# Antibody Fv variants against a Pleosporales GATA-type domain-containing protein

Target sequence: MASESHQHSKEPSNPNASESPFKVTMQYDPQGEWTLHRLESATSFGCGQCNKQKKAKLVATRHGQWDDLCCNGCYGLLLSKGK

Starting Fv, numbered sequentially along each chain: VH: QVQLVQSGAEVKKPGSSVKVSCKASGGSIREYYISWVRQAPGQGLEWMGWILSIVGAINYAQKFQGRVIITADESSNTAYMELNSLKSEDTAVYYCAKMELLESGGSGSLSPLVAAIWGQGTMVTVSS VL: DIVLTQTPLSLPVSLGDQASISCRSSQSVDPSLDNNPIHWYLQKPGQSPKLLIYKISNRASGVPDRFSGSGSGTDFTLKISRVEAEDLGVYFCSQLHDDDYFTFGAGTKLELK

Predicted starting complex, target first:
């Protein structure tokens, strides 16, 4: 059964994006496959790029997916290398 | 080898505004994390905010929220810091700095952003 | 907010001395988290600050090996094994908190006796 609501016309800018498990206060412009987000509070997560645990207010998603996160450090490096 | 060159010294009256420029060479400023830091005479360093303009990310220190505007102009490769409603305690040298992500501890480990490249500073004097 | 407390505020030395500068964070740095470490900057007289040590113990490019950093938890130390004239100036510790904001210690002035 299709779940249609008054939010049908409010689809995310990436319709394949997964729901964030965290409270997001800002979503910045995408760069390539990556989108940087600012979180409401510093949050612990594992970075899929460097395999380190981070506690931070910035985190990037790949193709809108929240199951493979990128810390700001790796995101910044990917910005410079992606050129 | 990025270099940051800032605008010249300014003398301002209380209640006015100042806009300090920071021109980058050796790369595109819109792709840099640029921080602004100030130093009152004989005092320590005080962070004001940063910008990453390629994605529209700006973050201000709480103390300056509402008074500071940080921008970047891609065509002139220049970042700007504007401070409004100036008071005598805003007399300081204002620095821009390029934040860098430096590797540490071997393969795959990255350090947080650090202020690796600094402009020469801009003295702003606020006096009646 | 997190406070960085540097001691001493002034450190008079003779050239060739060993120097030790302390930075205490009001919040413990978790060694399992790779993003809130202490950094050190040197501001020589009349110059802009320059990065000296990042992530507790890593020397920035061009920094001589007489500079070393160490510490954990709340307590961090910058050491200079043999002070040279070019080392004089003000040393600041700094921390980026959770990719949100930066803080600096008040500085330690390394000066000749």
């Amino acid at each position: 059964m299709a779940s249609e609501s008054h939010q049908h016309s409010k689809e995310p800018s990436n319709p394949n994006a997964s729901e964030s498990p965290f409270k997001v206060t800002m979503q910045y412009d995408p760069q390539g496959e990556w989108t940087l987000h600012r979180l409401e509070s510093a949050t612990s997560f594992g970075c899929g790029q460097c395999n380190k645990q981070k506690k931070a207010k910035l985190v990037a998603t790949r193709h809108g997916q929240w199951d493979d996160l990128c810390c700001n450090g790796c995101y910044g490096l990917l910005l410079s290398k992606g050129k | 080898q990025v270099q940051l060159v800032q605008s010249g010294a300014e003398v301002k009256k209380p209640g006015s505004s100042v806009k300090v420029s920071c021109k980058a060479s050796g790369g595109s400023i819109r792709e840099y994390y640029i921080s602004w830091v100030r130093q009152a005479p004989g005092q320590g360093l005080e962070w004001m905010g940063w910008i990453l303009s390629i994605v529209g990310a700006i973050n201000y220190a709480q103390k300056f929220q509402g008074r500071v505007i940080i921008t970047a102009d891609e065509s002139s490769n220049t970042a700007y810091m504007e401070l409004n409603s100036l008071k005598s305690e805003d007399t300081a040298v204002y620095y821009c700095a390029k934040m860098e992500l430096l590797e540490s501890g071997g393969s795959g480990s990255l350090s947080p952003l650090v202020a690796a490249i600094w402009g020469q500073g801009t003295m702003v004097t606020v006096s009646s | 907010d997190i406070v960085l407390t540097q001691t001493p505020l002034s450190l008079p030395v003779s050239l060739g001395d060993q120097a030790s500068i302390s930075c205490r964070s009001s919040q413990s740095v978790d060694p399992s988290l790779d993003n809130n470490p202490i950094h050190w900057y040197l501001q020589k007289p009349g110059q802009s600050p320059k990065l000296l040590i990042y992530k507790i113990s890593n020397r920035a490019s061009g920094v001589p090996d007489r500079f070393s950093g160490s510490g954990s938890g709340t307590d961090f130390t910058l050491k200079i094994s043999r002070v040279e004239a070019e080392d004089l100036g003000v040393y600041f510790c700094s921390q980026l908190h959770d990719d949100d904001y930066f803080t600096f210690g008040a500085g330690t002035k390394l000066e000749l006796k």

Nothing here was made or assayed; all structures and effects on binding are computed.

1. Light-chain N35R and D100N replaced an asparagine that contacted target Lys54 and Lys55, and an aspartate salt-bridged to target Arg38 and Lys57. The variant ranked far lower than the starting template and had no reliable pose. Adding positive charge and removing negative charge probably suited this basic surface poorly.

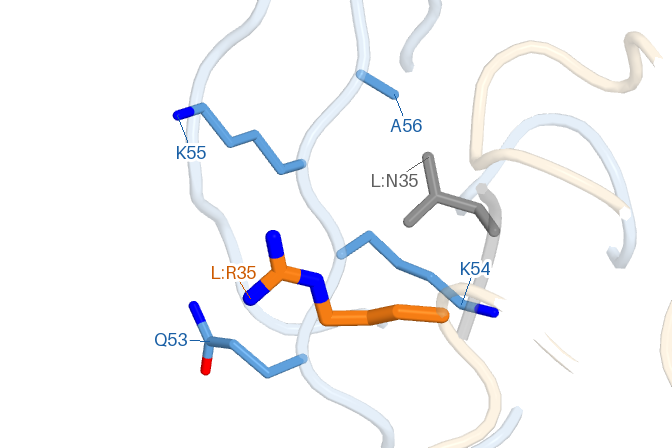
Light-chain N35R near target Gln53, Lys54, Lys55 and Ala56, with the old side chain gray, the new one orange and target residues blue. In every panel, a dashed line is a polar contact in that particular model; the text follows the consensus of the predictions, so the two can differ.

2. Heavy-chain E31K and S104D changed two residues with no stable target contact. The predicted effect was positive, and the variant became the template. Lys31 hydrogen-bonded to the backbone of target Gly82, while heavy-chain Tyr33 and Leu52 gained packing on the target helix. Asp104 made no consistent contact, but neither mutation could be credited alone.

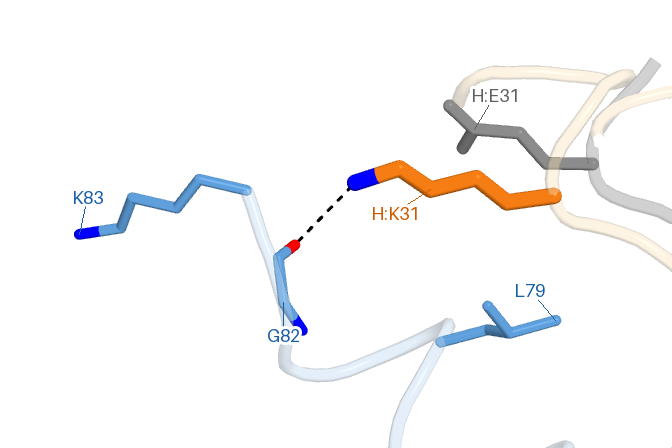
Heavy-chain E31K near target Leu79, Gly82 and Lys83.

3. Heavy-chain A57V and light-chain L33N altered an alanine touching target Tyr28 and a leucine lying against target Gln53, Lys54 and Lys55. The pair was computed to be unfavorable. Val57 still touched Tyr28, but Asn33 lost the leucine's contacts, and light-chain Asp34 lost its backbone bond to Gln53. A short polar residue probably covered these long side chains poorly.

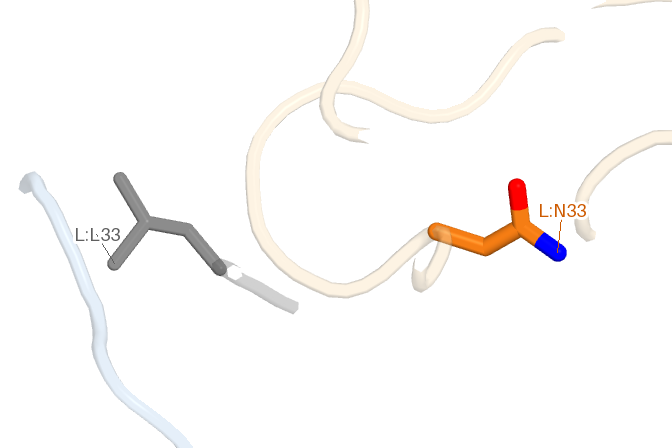
Light-chain L33N, with the old binder laid onto the new pose and no target residue close enough to draw.

4. Heavy-chain K31E and Y33M removed the lysine bonded to target Gly82 and a tyrosine that hydrogen-bonded to target Asn72 and packed on Asn72 and Gly76. This variant ranked lower. The pose shifted, Met33 only grazed Asn72, and Glu31 formed a salt bridge with target Lys83. The new bridge apparently could not offset the lost contacts.

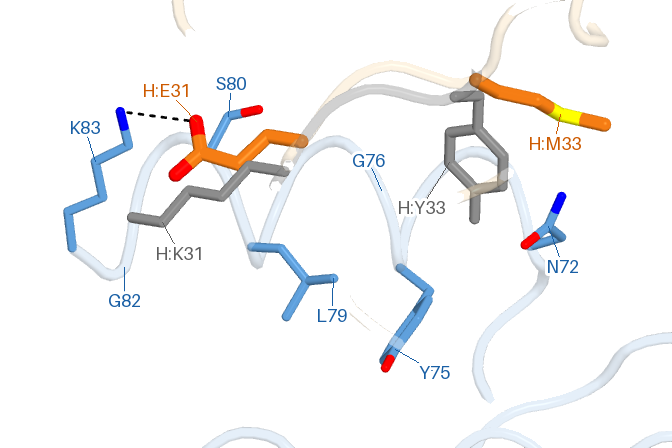
Heavy-chain Y33M and K31E near target Asn72, Gly76, Gly82 and Lys83.

5. Light-chain N35Q and D100W replaced the asparagine bonded to the backbone of target Lys55 and the aspartate paired with target Arg38. The change was predicted to be damaging. Gln35 kept the backbone bond, whereas Trp100 lay against target Asn72 and Gly73. Losing the Arg38 salt bridge was a likely cost.

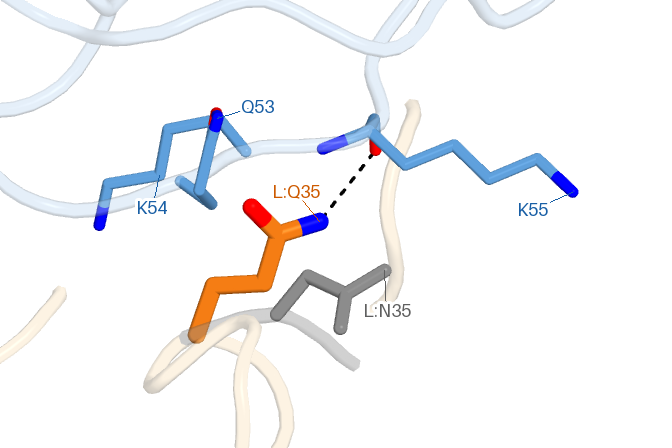
Light-chain N35Q near target Gln53, Lys54 and Lys55.

6. Heavy-chain A116G removed a methyl group from a CDR-H3 residue with no regular target contact. The ranking was about the same, and the template was kept. Gly116 also made no contact, and the contact changes elsewhere had little apparent net effect.

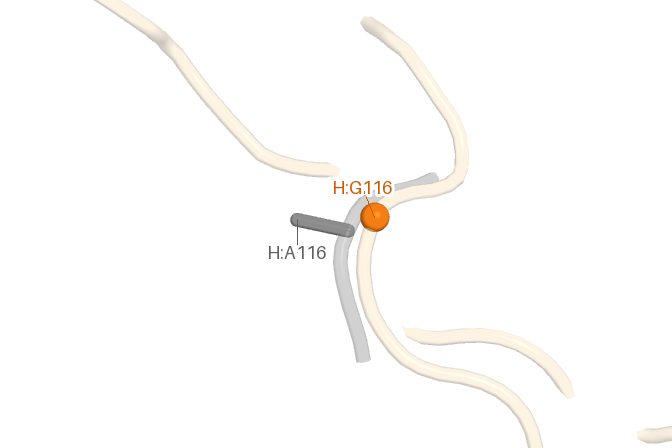
Heavy-chain A116G, with no target residue close enough to draw.

7. Heavy-chain S111E and light-chain L33I changed a noncontacting serine and the leucine against target Gln53, Lys54 and Lys55. The pair was predicted to be tolerated, leaving the template unchanged. Glu111 found no partner, while Ile33 preserved the leucine's contacts, suggesting that a similar hydrophobic side chain sufficed.

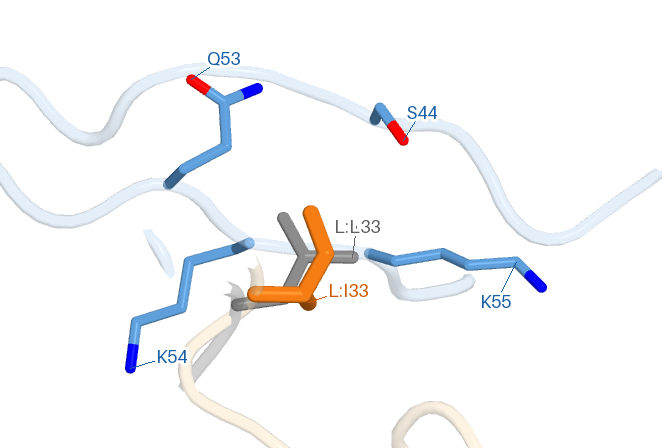
Light-chain L33I near target Ser44, Gln53, Lys54 and Lys55.

8. Heavy-chain V55I changed a valine contacting target Tyr28, Asp29 and Gln31. Alongside it, light-chain D98I replaced an aspartate that touched target Ala42 and Lys57 and made a backbone bond with the latter. The predicted effect was strongly negative. Ile55 gave up Asp29 but reached target Leu36 and Tyr75, whereas Ile98 lost contact altogether. The detachment of this part of CDR-L3 was the likelier cause.

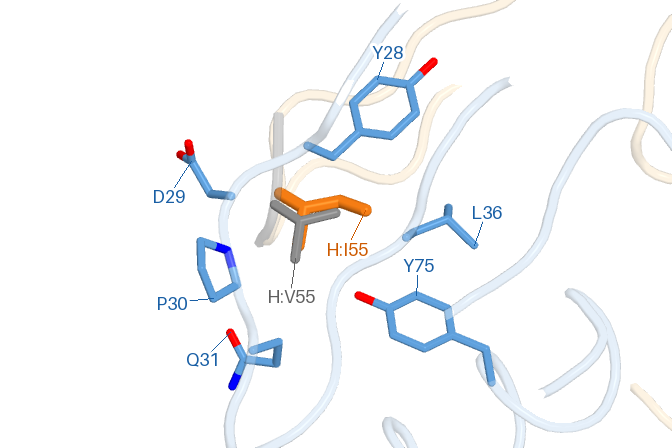
Heavy-chain V55I near target Tyr28, Asp29, Gln31, Leu36 and Tyr75.

9. Heavy-chain Y32F and S53P altered two residues lacking persistent target contacts. The variant ranked higher and became the template. Neither new residue engaged the target, but neighboring heavy-chain Lys31 and Ile54 gained contacts with target Leu79, while heavy-chain Val55 lost its backbone bond to Asp29. The benefit may have come indirectly through loop shape, with proline restricting the CDR-H2 backbone.

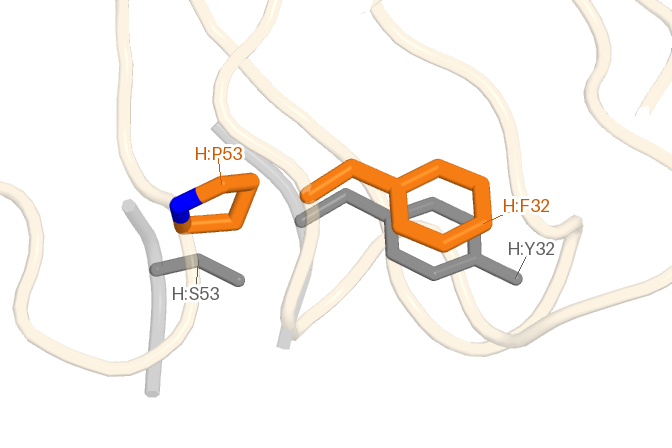
Heavy-chain Y32F and S53P, with no target residue close enough to draw.

10. Heavy-chain V55I and D104S changed the valine against target Tyr28 and Gln31 and an aspartate that, in this template, formed a salt bridge with target Lys52. The combination was computed to be unfavorable. Ile55 again reached Leu36 and Tyr75, but Ser104 had no partner, and heavy-chain Tyr33 lost contacts with the target helix. Removing a negative charge near Lys52 plausibly contributed.

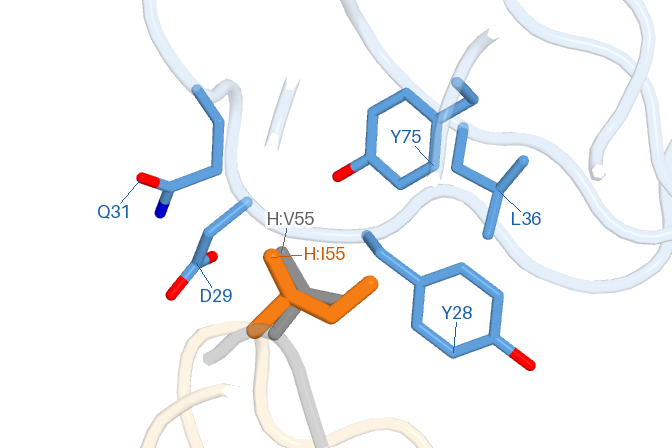
Heavy-chain V55I near target Tyr28, Gln31, Leu36 and Tyr75.

11. Heavy-chain A115L enlarged a CDR-H3 residue that had no steady target contact. It was predicted to be advantageous and was carried into the template. Leu115 made no contact either, although heavy-chain Leu101 gained packing on target Cys74. The leucine may have supported the loop, but the contacts did not clearly explain the gain.

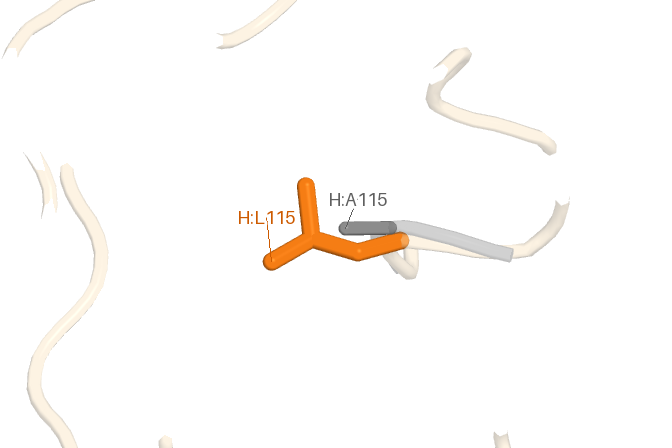
Heavy-chain A115L, with no target residue close enough to draw.

12. Heavy-chain K31Y replaced a lysine that now bonded to the backbone of target Leu79 and touched Lys83. The predicted effect was neutral, so the lysine stayed. Tyr31 rested against target Leu79, Ser80 and Lys83, where ring packing apparently made up for the hydrogen bond.

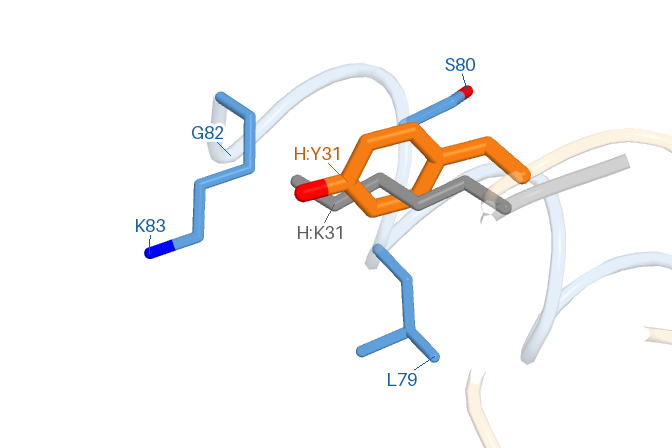
Heavy-chain K31Y near target Leu79, Ser80, Gly82 and Lys83.

13. Heavy-chain V55I and light-chain L33M changed the valine on target Tyr28 and Gln31 and the leucine on target Gln53, Lys54 and Lys55. The variant ranked about level with the template, which was retained. Met33 kept the leucine's contacts, and Ile55 again added Leu36 and Tyr75. This suggested that the declines in variants 8 and 10 came mainly from D98I and D104S.

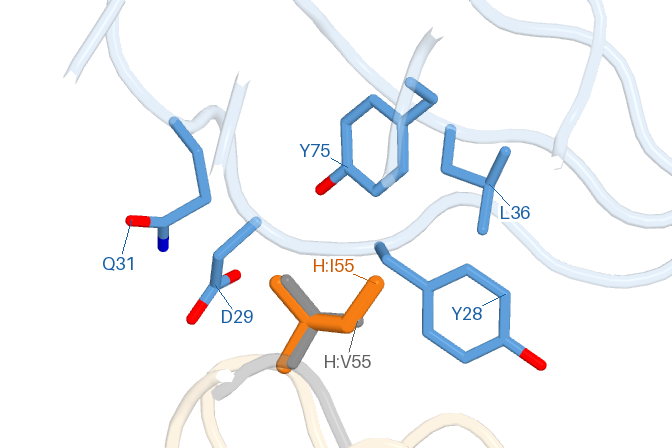
Heavy-chain V55I near target Tyr28, Gln31, Leu36 and Tyr75.

14. Heavy-chain Y33W replaced the tyrosine bonded to target Asn72. Light-chain D34W replaced an aspartate with salt bridges to target Lys52 and Lys54 and backbone bonds to Gln53 and Lys54. Together they were predicted to be severely damaging. Trp33 merely packed on Asn72, while Trp34 kept only Lys52 packing and the Lys54 backbone bond. Added bulk evidently could not substitute for the lost polar interactions.

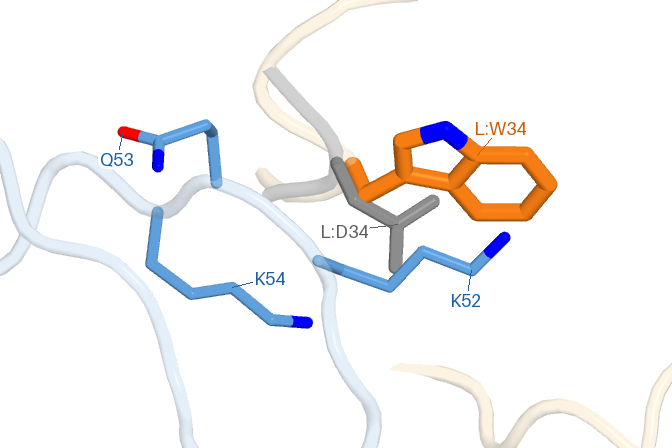
Light-chain D34W near target Lys52, Gln53 and Lys54.

15. Light-chain D100M replaced the aspartate that paired with target Arg38 and touched Lys57. The variant ranked lower. Met100 packed on target Arg38, Lys57 and Leu58 but could form no salt bridge. This single mutation supported a preference for negative charge here, consistent with variants 1 and 5.

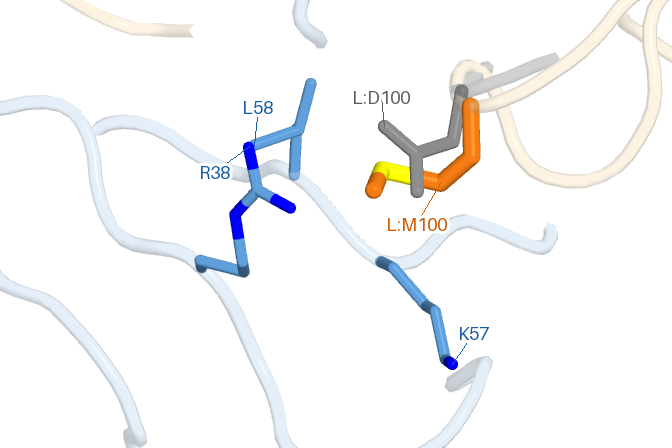
Light-chain D100M near target Arg38, Lys57 and Leu58.

16. Light-chain D98E and D99S changed two aspartates, the first contacting target Ala42 and Lys57 and the second Ala56 and Asn72. The predicted effect was negative. Glu98 touched only Ala42, losing the backbone bond to Lys57, and Ser99 kept only a backbone bond to Asn72. Since glutamate preserved the charge, side-chain length may also have mattered at position 98.

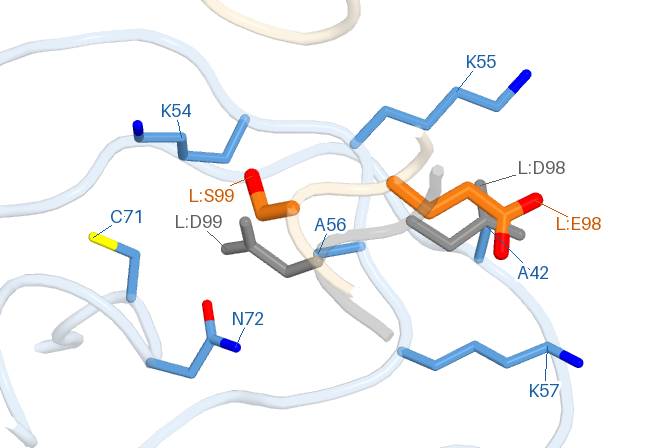
Light-chain D98E and D99S near target Ala42, Ala56, Lys57 and Asn72.

Variant 11 was the best overall and ranked far higher than the start, carrying heavy-chain E31K, Y32F, S53P, S104D and A115L with an unchanged light chain.

Final sequence: VH: QVQLVQSGAEVKKPGSSVKVSCKASGGSIRKFYISWVRQAPGQGLEWMGWILPIVGAINYAQKFQGRVIITADESSNTAYMELNSLKSEDTAVYYCAKMELLEDGGSGSLSPLVLAIWGQGTMVTVSS VL: DIVLTQTPLSLPVSLGDQASISCRSSQSVDPSLDNNPIHWYLQKPGQSPKLLIYKISNRASGVPDRFSGSGSGTDFTLKISRVEAEDLGVYFCSQLHDDDYFTFGAGTKLELK

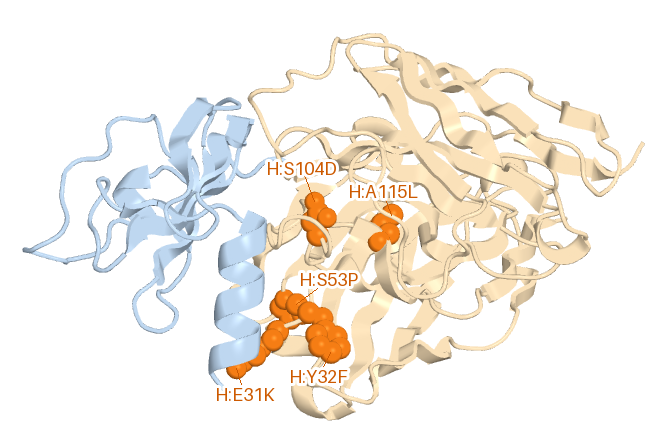
The final complex, with the target pale blue, the binder pale orange and side chains differing from the start as orange spheres.

Against the target's basic surface (Arg38, Lys52, Lys54 and Lys57), the predictions favored aspartates at light-chain 34, 98 and 100, with a hydrophobic Leu, Ile or Met at light-chain 33. Heavy-chain Asp104 also appeared useful, although its salt bridge was absent from the final model.

Against the target helix, they favored heavy-chain Tyr33 for hydrogen bonds to Asn72, Lys or Tyr at heavy-chain 31, and nonpolar packing from heavy-chain Leu52, Ile54 and Leu101. Either Val or Ile at heavy-chain 55 suited target Tyr28. Heavy-chain Leu115 and the Phe32/Pro53 pair were favored without touching the target.

The predictions argued against removing the light-chain acidic residues, lengthening light-chain Asp98, placing a short polar residue at light-chain 33, or trading polar bonds for bulk. Most of these cautions rested on paired mutations, and only the preference for light-chain Asp100 was isolated.